# Fitting a nanobody to an acidic surface of YlbN

How can a protein grip a surface where carboxylates sit beside hydrophobic side chains? Covering the hydrophobic groups is favorable, but taking water away from the neighboring charges has a cost. That was the problem posed by a site of helices and loops on our target, the uncharacterized protein YlbN from Bacillus subtilis.

The target sequence: MKWTIYQLHQMPKQSFEFDETVELNELTKLNSDIRRISPVRVKGRADIKSKQVSFDFTISGEMLLPCSRTLVDVPYPFEISTKELFIFHHTDDIEDDDVHIVEDDTIDITPIVKEEILLEIPMQIFCESEQEKGAAPQEGKDWQVISEEDKKNQVDPRLAALEKLLKQDDES

The starting binder, a nanobody: QLQLVESGGGLVQAGGSLRLSCTASGFLGRMGWFRQGPGKEREFVASISSSGSNTYYADSVKGRFTISRDNAKNTLYLQMNSLKSEDTAVYYCAARLSDGPRLEGRYLYWGKGTRVTVSS

Predicted starting complex, target first:
Amino acid sequence: MKWTIYQLHQMPKQSFEFDETVELNELTKLNSDIRRISPVRVKGRADIKSKQVSFDFTISGEMLLPCSRTLVDVPYPFEISTKELFIFHHTDDIEDDDVHIVEDDTIDITPIVKEEILLEIPMQIFCESEQEKGAAPQEGKDWQVISEEDKKNQVDPRLAALEKLLKQDDES
Amino acid sequence: QLQLVESGGGLVQAGGSLRLSCTASGFLGRMGWFRQGPGKEREFVASISSSGSNTYYADSVKGRFTISRDNAKNTLYLQMNSLKSEDTAVYYCAARLSDGPRLEGRYLYWGKGTRVTVSS
């Protein structure tokens, strides 16, 4: 999903909507835990200004990921909402989160879609029911850590190996 | 799966120079160098966009270090000149798929690091 700055500035209303389905099977080569990935739907809107373009979109699909305990394939549906800001030819410090610098007069959101999917992969995934709070939590290592409670210590999947090295003992 | 492998670390006298390399097994977007000194937290050193045209340096290395890349070889470089004892650290190569922000949390791929020791 790529546009030139020329194409964007030719848009009649300085905005457009998109709803594309892309095949991202190369993600299985970028992360070996991805056994399969469905066609990925990328739906959203671009707002075009003279010095910037903003994208607001959702990324949806389904991955097959191995259960951390059994290695059985577990369906993992995802829906990721993101906002991405692209700034043209910027000379000041780039300290802002999620700001992209456009260098070659093209905007390509496909690498961002791939990154967001790879970031969505949980550190651990289990095929077992969570209803058995008393007994079931004993069947894996610390998978019952309830990852949502550790938001400030939540490790991005892409940093898992290095993050453990660098944090030493900061997270579970 | 993509891998990053650093090389070129070693022992060097203060004021000396060293060149680090990082070879990727495939094409990547923004790449960068981070370092962790003894008893310190990991810090940003430098980054370079996928085209090689946008570079950014930490203030502590600006003017002494030069980041570059050779996309034909999938290799990232860090030329380190005028080395100081405070440059002693394990240096990590990192990369992401897009040319997005330089924030550490967005780097998907990391090397195991190469040690640089600057002696006085």
């Amino acid at each position: 999903m790529k546009w030139t700055i020329y194409q964007l500035h030719q848009m009649p209303k300085q905005s457009f909507e998109f709803d594309e389905t892309v095949e991202l099977n190369e993600l299985t080569k970028l992360n070996s835990d991805i056994r399969r990935i469905s066609p990925v739907r990328v739906k959203g809107r671009a707002d075009i200004k003279s010095k910037q373009v903003s994208f607001d979109f959702t990324i949806s699909g389904e991955m097959l990921l191995p259960c951390s305990r059994t290695l059985v394939d577990v369906p993992y549906p995802f829906e990721i909402s993101t906002k991405e800001l692209f700034i043209f030819h910027h000379t000041d410090d780039i300290e802002d989160d999620d700001v992209h610098i456009v260098e070659d007069d093209t905007i390509d959101i496909t690498p961002i879609v791939k990154e967001e999917i790879l970031l969505e992969i949980p550190m651990q995934i289990f095929c077992e029911s969570e209803q058995e709070k008393g007994a079931a939590p004993q069947e894996g290592k610390d998978w019952q850590v309830i990852s949502e409670e550790d938001k400030k210590n939540q490790v991005d999947p892409r940093l898992a190996a290095l993050e453990k090295l660098l944090k030493q003992d900061d997270e579970s | 799966q993509l891998q990053l492998v650093e090389s070129g670390g070693g022992l060097v006298q203060a004021g000396g120079s060293l060149r680090l390399s990082c070879t990727a097994s495939g094409f990547l977007g923004r790449m960068g160098w981070f370092r962790q000194g003894p008893g310190k937290e990991r810090e940003f050193v430098a980054s370079i966009s996928s085209s090689g045209s946008n570079t950014y340096y930490a203030d502590s290395v600006k003017g002494r270090f030069t980041i570059s890349r050779d996309n034909a070889k999938n290799t990232l470089y860090l030329q380190m000149n005028s080395l100081k004892s405070e440059d002693t650290a394990v240096y990590y190569c990192a990369a992401r798929l897009s040319d997005g922000p330089r924030l550490e949390g967005r780097y998907l791929y990391w090397g195991k690091g190469t040690r640089v020791t600057v002696s006085s």

All structures were computed, so every effect on binding was a prediction rather than a measurement. Numbering ran sequentially along each chain, not by an antibody scheme. Each trial made substitutions in the binder, starting from the best design so far, and was compared with that design. Only favored substitutions were kept.

## Trial 1

In p.Arg96Lys + p.Gly100Asn, the original arginine formed a salt bridge with target Glu115, and the glycine grazed target Val99 and His100. Predicted binding was essentially unchanged. Lysine kept the bridge, suggesting that either cation could serve. In a shifted pose, asparagine hydrogen-bonded to the target's Asp97 backbone, while binder Pro101 lost its packing.

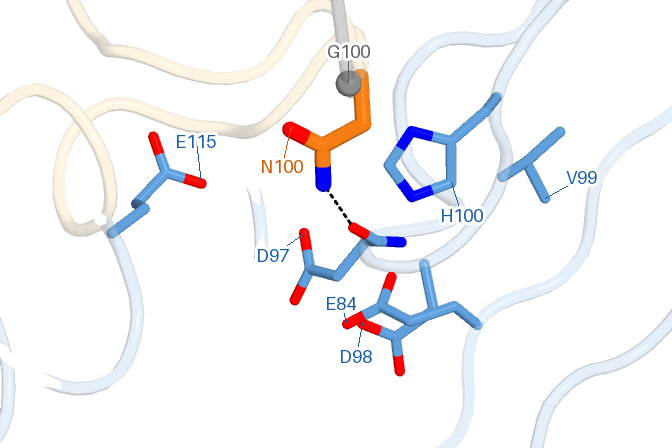
Binder p.Gly100Asn, old side chain gray and new orange, with target residues including Asp97, Val99 and His100 in blue. The close-ups each come from a single predicted structure, whose polar contacts are dashed; the text counts only contacts that most of the models share.

## Trial 2

Before p.Ser53His + p.Leu97Tyr, the serine hydrogen-bonded to target Glu103, and the leucine lay against target Leu30, Lys114 and Glu115. The calculation disfavored the pair. The pose moved, histidine lost the hydrogen bond, and tyrosine stopped packing against Glu115. Either ring may have been too bulky.

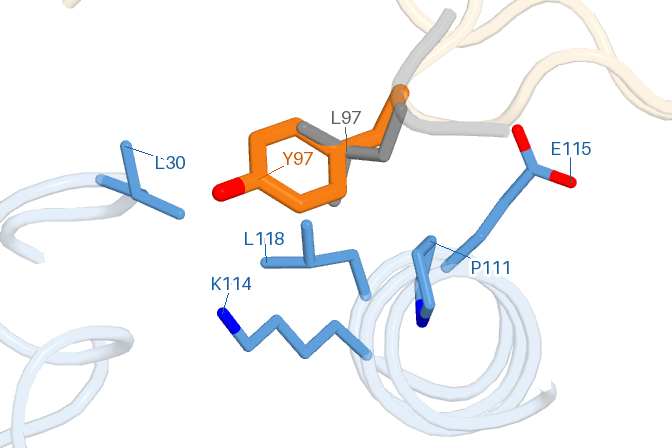
Binder p.Leu97Tyr with target Leu30, Lys114 and Glu115.

## Trial 3

Next, p.Ser49Asn + p.Gly105Leu replaced a serine hydrogen-bonded to target Glu103 and a glycine that brushed target Leu119. The calculation had no clear preference. Asparagine preserved the bond and leucine added little contact, which probably left the interface much as it was.

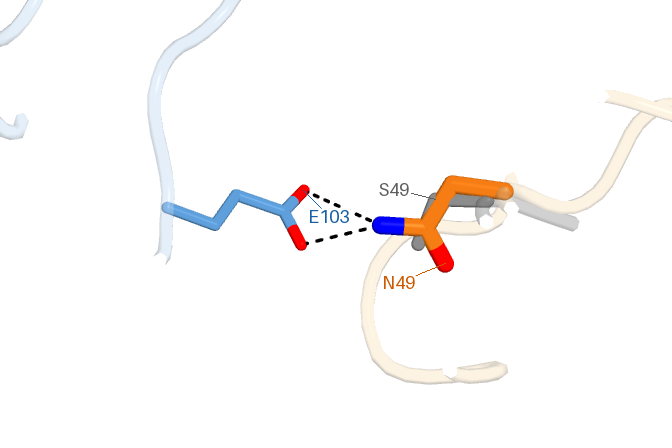
Binder p.Ser49Asn with target Glu103.

## Trial 4

With p.Gly105Glu + p.Leu108Ala, that glycine changed alongside a leucine nestled against target Glu115, Leu118 and Leu119. This was predicted to diminish binding. Both new residues made only glancing contacts. Lost hydrophobic cover on the helix was a plausible cause, though adding an acid near an acidic target could also have mattered.

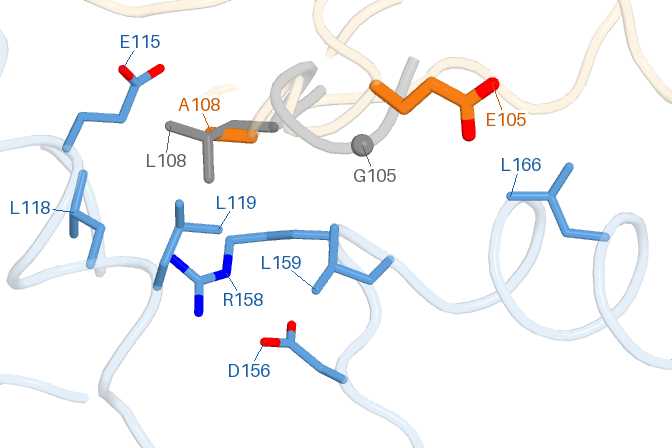
Binder p.Gly105Glu + p.Leu108Ala with target Glu115, Leu118, Leu119 and Leu166.

## Trial 5

The pair p.Arg106Gln + p.Tyr109Val replaced an arginine salt-bridged to target Asp98 and Glu116 and a tyrosine hydrogen-bonded to the target's Leu30 backbone. It was slightly disfavored by the calculation. Those interactions disappeared, but the shifted pose offered possible compensation, including a backbone hydrogen bond between binder Leu2 and target Leu30.

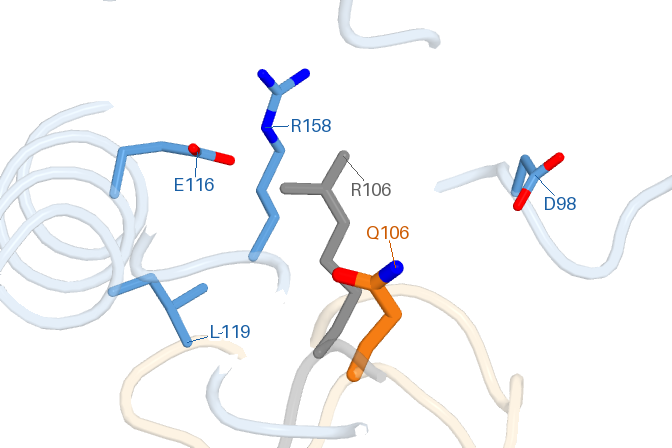
Binder p.Arg106Gln with target Asp98 and Glu116.

## Trial 6

Both residues replaced in p.Arg96Lys + p.Leu108Trp touched target Glu115, with the leucine also covering target Leu118 and Leu119. Binding was predicted to diminish. Lysine again held the salt bridge, whereas tryptophan found no stable contact. Since lysine had been tolerated earlier, the oversized ring was the likelier cause.

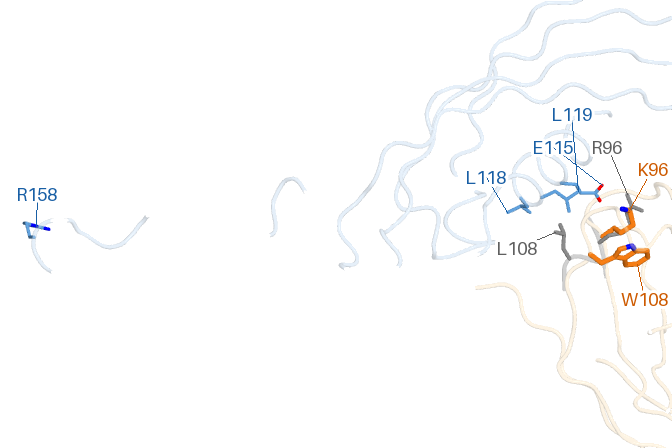
Binder p.Arg96Lys + p.Leu108Trp with target Glu115, Leu118 and Leu119.

## Trial 7

In p.Asn54His + p.Gly105Tyr, the outgoing residues only skimmed target Glu103 and Leu119, respectively. Computed binding stayed about level. Histidine met target His90, Ile101 and Glu103, and tyrosine reached target Gln154 and Arg158. However, the pose shifted and binder Pro101 and Leu103 lost loop contacts, perhaps cancelling the gains.

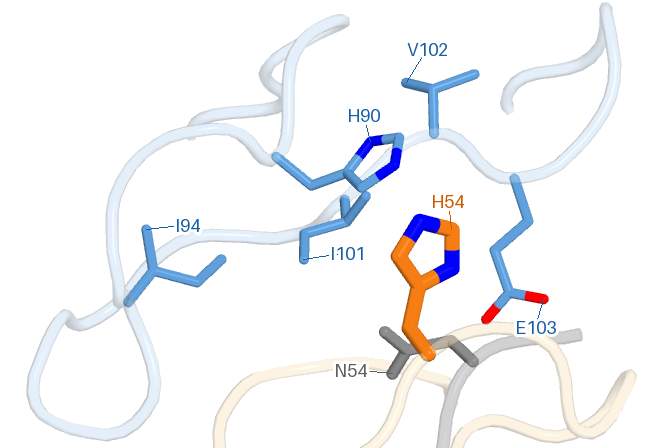
Binder p.Asn54His with target His90, Ile101 and Glu103.

## Trial 8

Before p.Ser49Arg + p.Leu103Arg, the serine hydrogen-bonded to target Glu103 and the leucine rested on target Asp97. The calculation was indifferent. Binder Arg49 formed a salt bridge with target Asp96 and engaged target Ile101, while binder Arg103 had no lasting partner. The new charge pairing may only have repaid lost contacts and displaced water.

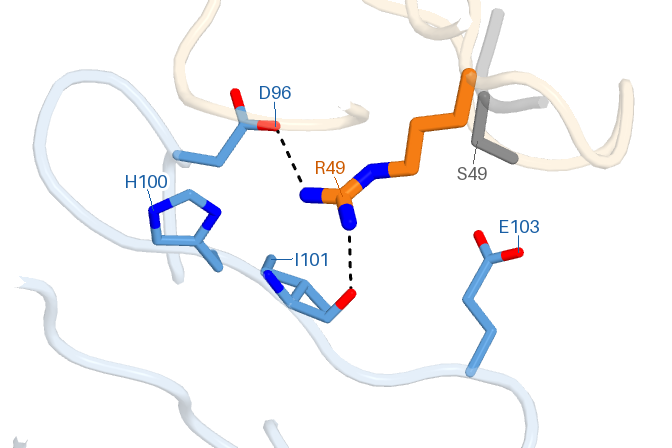
Binder p.Ser49Arg with target Asp96, Ile101 and Glu103.

## Trial 9

Then p.Gly100Ala + p.Leu108Ala changed the glycine beside target Val99 and His100 and the leucine on target Glu115, Leu118 and Leu119. The calculation strongly disfavored this. No reliable pose emerged, so contacts could not explain it. An altered binder loop may have compounded the loss of leucine.

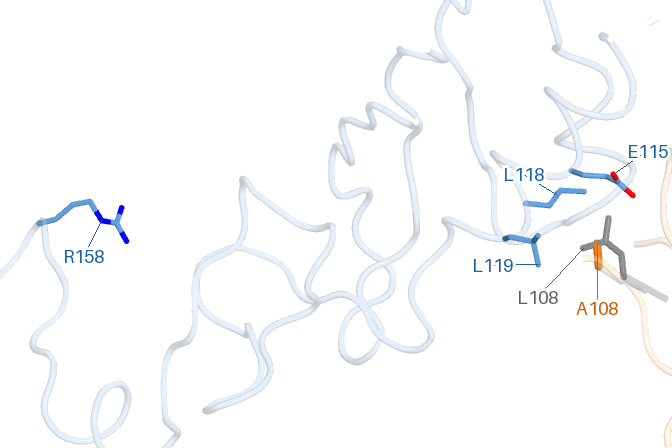
Binder p.Leu108Ala with target Glu115, Leu118 and Leu119.

## Trial 10

In p.Asn54Ser + p.Tyr107Val, the old asparagine hardly reached target Glu103, and the tyrosine had no consistent target partner. The pair was slightly favored by the calculation and became the best design so far. Serine merely grazed target Ile101, and valine target Leu119, leaving the small gain unexplained.

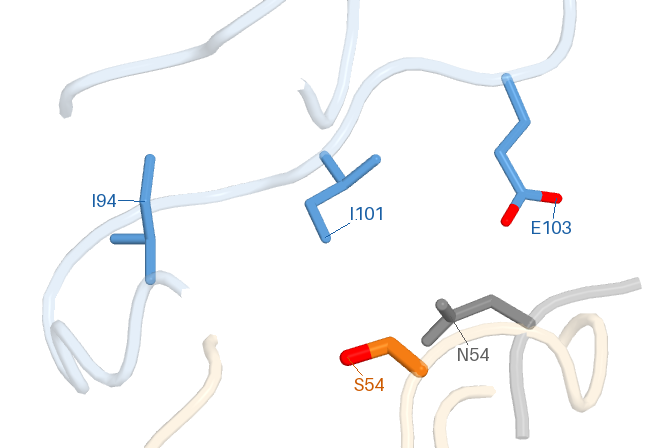
Binder p.Asn54Ser with target Ile94, Ile101 and Glu103.

## Trial 11

Alone, p.Gly100His replaced a glycine in faint contact with target His100. It was predicted to diminish binding sharply, and the binder could not be placed with confidence. Perhaps this position had little room, or needed a backbone turn that glycine, and to a degree the previously tolerated asparagine, could readily adopt.

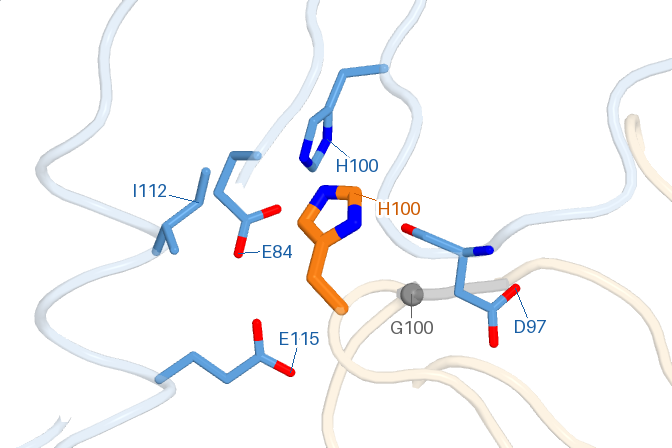
Binder p.Gly100His, with the old binder overlaid on the new pose, near target Asp97, His100 and Glu115.

## Trial 12

The substitution p.Leu103Phe changed a leucine that by now had no persistent target contact. It was predicted to boost binding and was carried forward. Phenylalanine also lacked a steady partner, although binder Pro101 gained packing against target His100. The benefit may have been indirect, through the shape of the binder's loop.

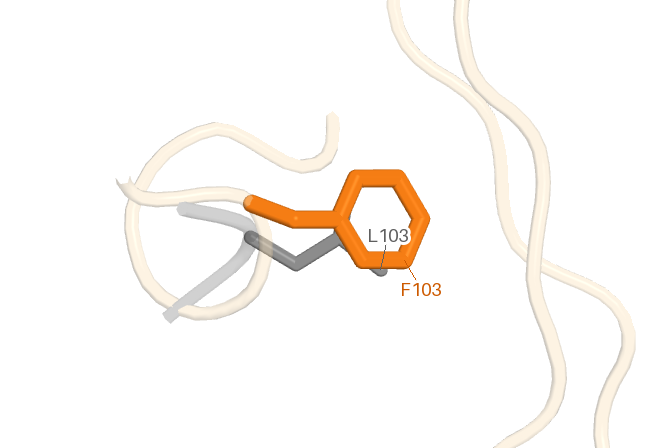
Binder p.Leu103Phe, with no target residue close enough to draw.

## Trial 13

With p.Gly100Tyr + p.Leu108Trp, aromatics replaced the glycine near target His100 and the leucine on the target helix. The result was heavily disfavored by the calculation. There was no trustworthy pose to inspect, but earlier trials had suggested that neither position welcomed a ring.

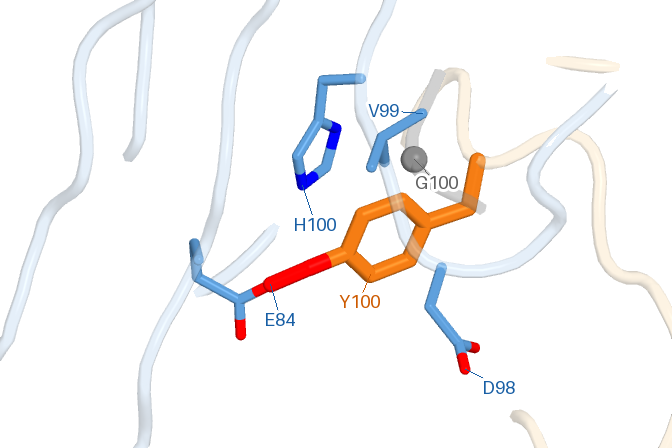
Binder p.Gly100Tyr with target Asp98, Val99 and His100.

## Trial 14

Before p.Asp99Thr + p.Arg106Trp, the aspartate brushed target His100, while the arginine paired with target Glu116 and leaned on target Leu119. Predicted binding diminished greatly, and the pose became uncertain. Removing a cation from this acidic surface was a plausible cause, but the substitutions were not tested separately.

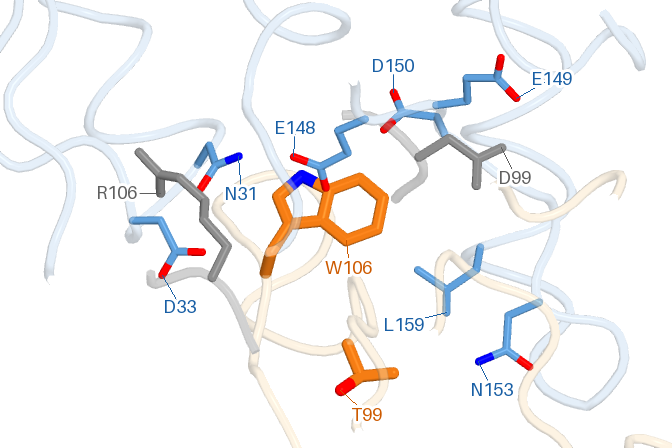
Binder p.Asp99Thr + p.Arg106Trp, with the old binder overlaid on the new pose, near target Asn31, Asp33 and Glu149.

## Trial 15

The reversions p.Ser54Asn + p.Phe103Leu replaced a serine just within reach of target Glu103 and a phenylalanine without a regular target partner. The calculation disfavored them. Asparagine hydrogen-bonded to the target's Thr91 backbone, but the pose shifted and binder Leu2, Ser98 and Pro101 lost some packing. This fitted an indirect role for phenylalanine.

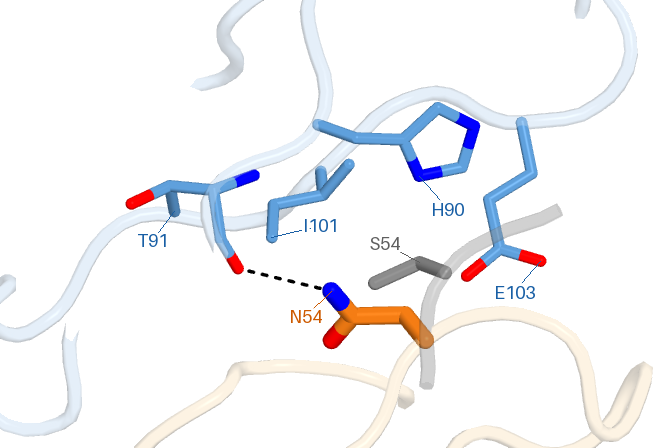
Binder p.Ser54Asn with target His90, Thr91 and Glu103.

## Trial 16

In p.Ser98Val, the original serine sat against target Pro111 and Ile112 and hydrogen-bonded to target Glu115 through both backbone and hydroxyl. The change was predicted to diminish binding. Valine kept the backbone bond in a shifted pose, but probably suffered from having no hydroxyl to offer the carboxylate.

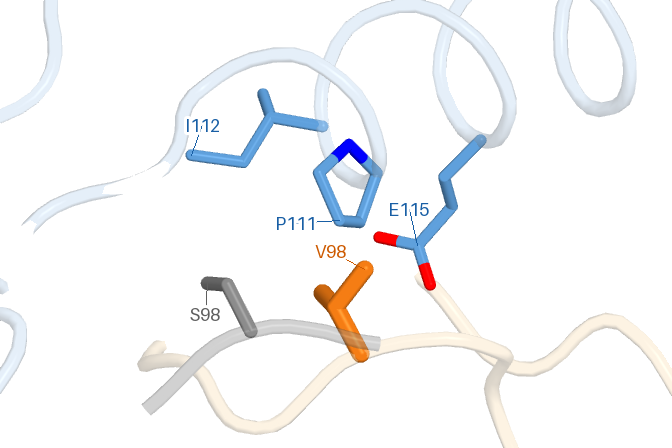
Binder p.Ser98Val with target Pro111, Ile112 and Glu115.

## Trial 17

Next, p.Ser54Asn + p.Pro101Val replaced the serine skimming target Glu103 and a proline lying along target Asp97 through His100. The calculation favored the pair, making it the best design so far.

As the pose adjusted, asparagine hydrogen-bonded to target His90. Valine packed against target Ile94, Val99 and Ile101, and its backbone hydrogen-bonded to target Asp98 and the backbone of target Val99. Unlike proline, valine had an amide hydrogen to donate, which plausibly helped the loops pair, though its contribution was not isolated.

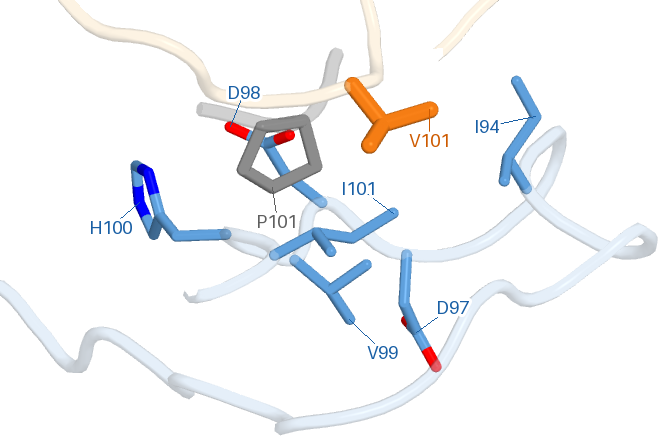
Binder p.Pro101Val with target Ile94, Asp98, Val99 and Ile101.

## Trial 18

Before p.Tyr56Ile + p.Gly105Phe, the tyrosine covered target His90, Thr91 and Ile94 and hydrogen-bonded to the Thr91 backbone, while the glycine grazed target Leu119. Predicted binding hardly moved. Isoleucine settled against target Asp92, Asp93 and Ile94, and phenylalanine added little. Binder Asn54 picked up a bond to target Thr91, possibly evening the exchange.

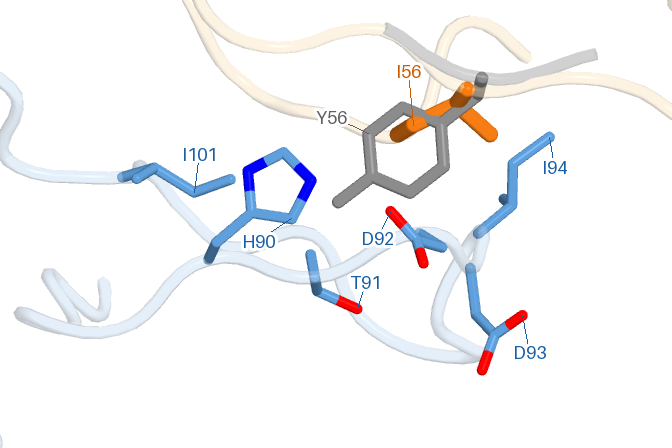
Binder p.Tyr56Ile with target His90, Thr91, Asp92, Asp93 and Ile94.

## Trial 19

In p.Ser98Thr + p.Val101Pro, the outgoing serine held target Pro111, Ile112 and Glu115, and the valine was paired with the target loop around Val99. The calculation strongly disfavored the change. Threonine retained the hydrogen bonds to Glu115, but proline lost the backbone pairing, and the shifted binder's Ser49, Ser51 and Ser53 released target Glu103. Proline seemed the likelier cause, although threonine's branching may have contributed.

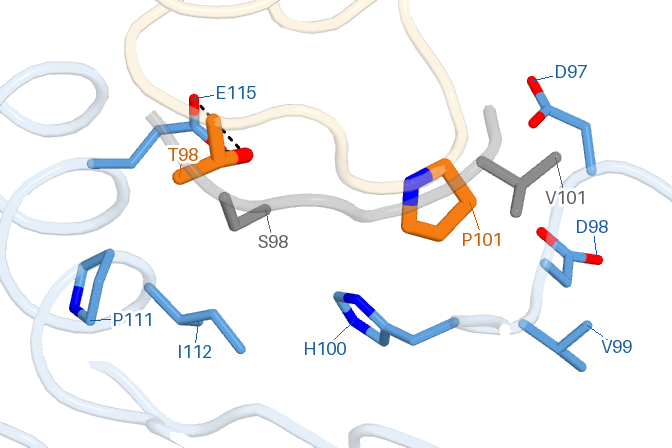
Binder p.Ser98Thr + p.Val101Pro with target Asp98, Val99, Pro111 and Glu115.

## The design and its target

The best design overall came from trial 17: QLQLVESGGGLVQAGGSLRLSCTASGFLGRMGWFRQGPGKEREFVASISSSGSNTYYADSVKGRFTISRDNAKNTLYLQMNSLKSEDTAVYYCAARLSDGVRFEGRVLYWGKGTRVTVSS

It carried p.Pro101Val + p.Leu103Phe + p.Tyr107Val, with binder position 54 back at asparagine. The calculation strongly favored it over the start and gave a confident interface.

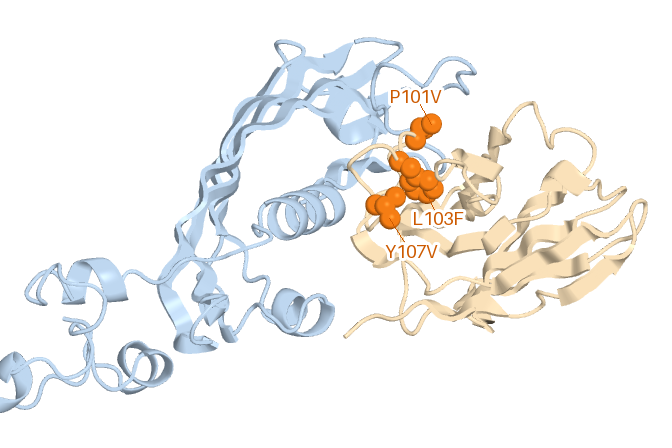
The final complex, target pale blue and binder pale orange, with the side chains that differ from the start as orange spheres.

So what did this target want? On its helices, the predictions favored aliphatic packing beside partners for the acids. Binder Leu97 and Leu108 covered the target's leucines, the small hydroxyl of binder Ser98 met target Glu115, and binder Arg96 and Arg106 supplied salt bridges, with lysine apparently acceptable at 96.

Along the target's loop, the predictions favored a compact hydrophobic residue with a free backbone amide at binder position 101, next to glycine at 100. Binder Ser49, Ser51 and Ser53 offered hydrogen bonds to target Glu103. Binder Phe103 was favored without steady target contact, while binder positions 54, 56 and 105 allowed some variety.

The predictions argued against rings at binder position 100 and valine at 98. Less directly, through paired substitutions, they also argued against shrinking or enlarging binder Leu108, removing the charge at 106, or restoring proline at 101.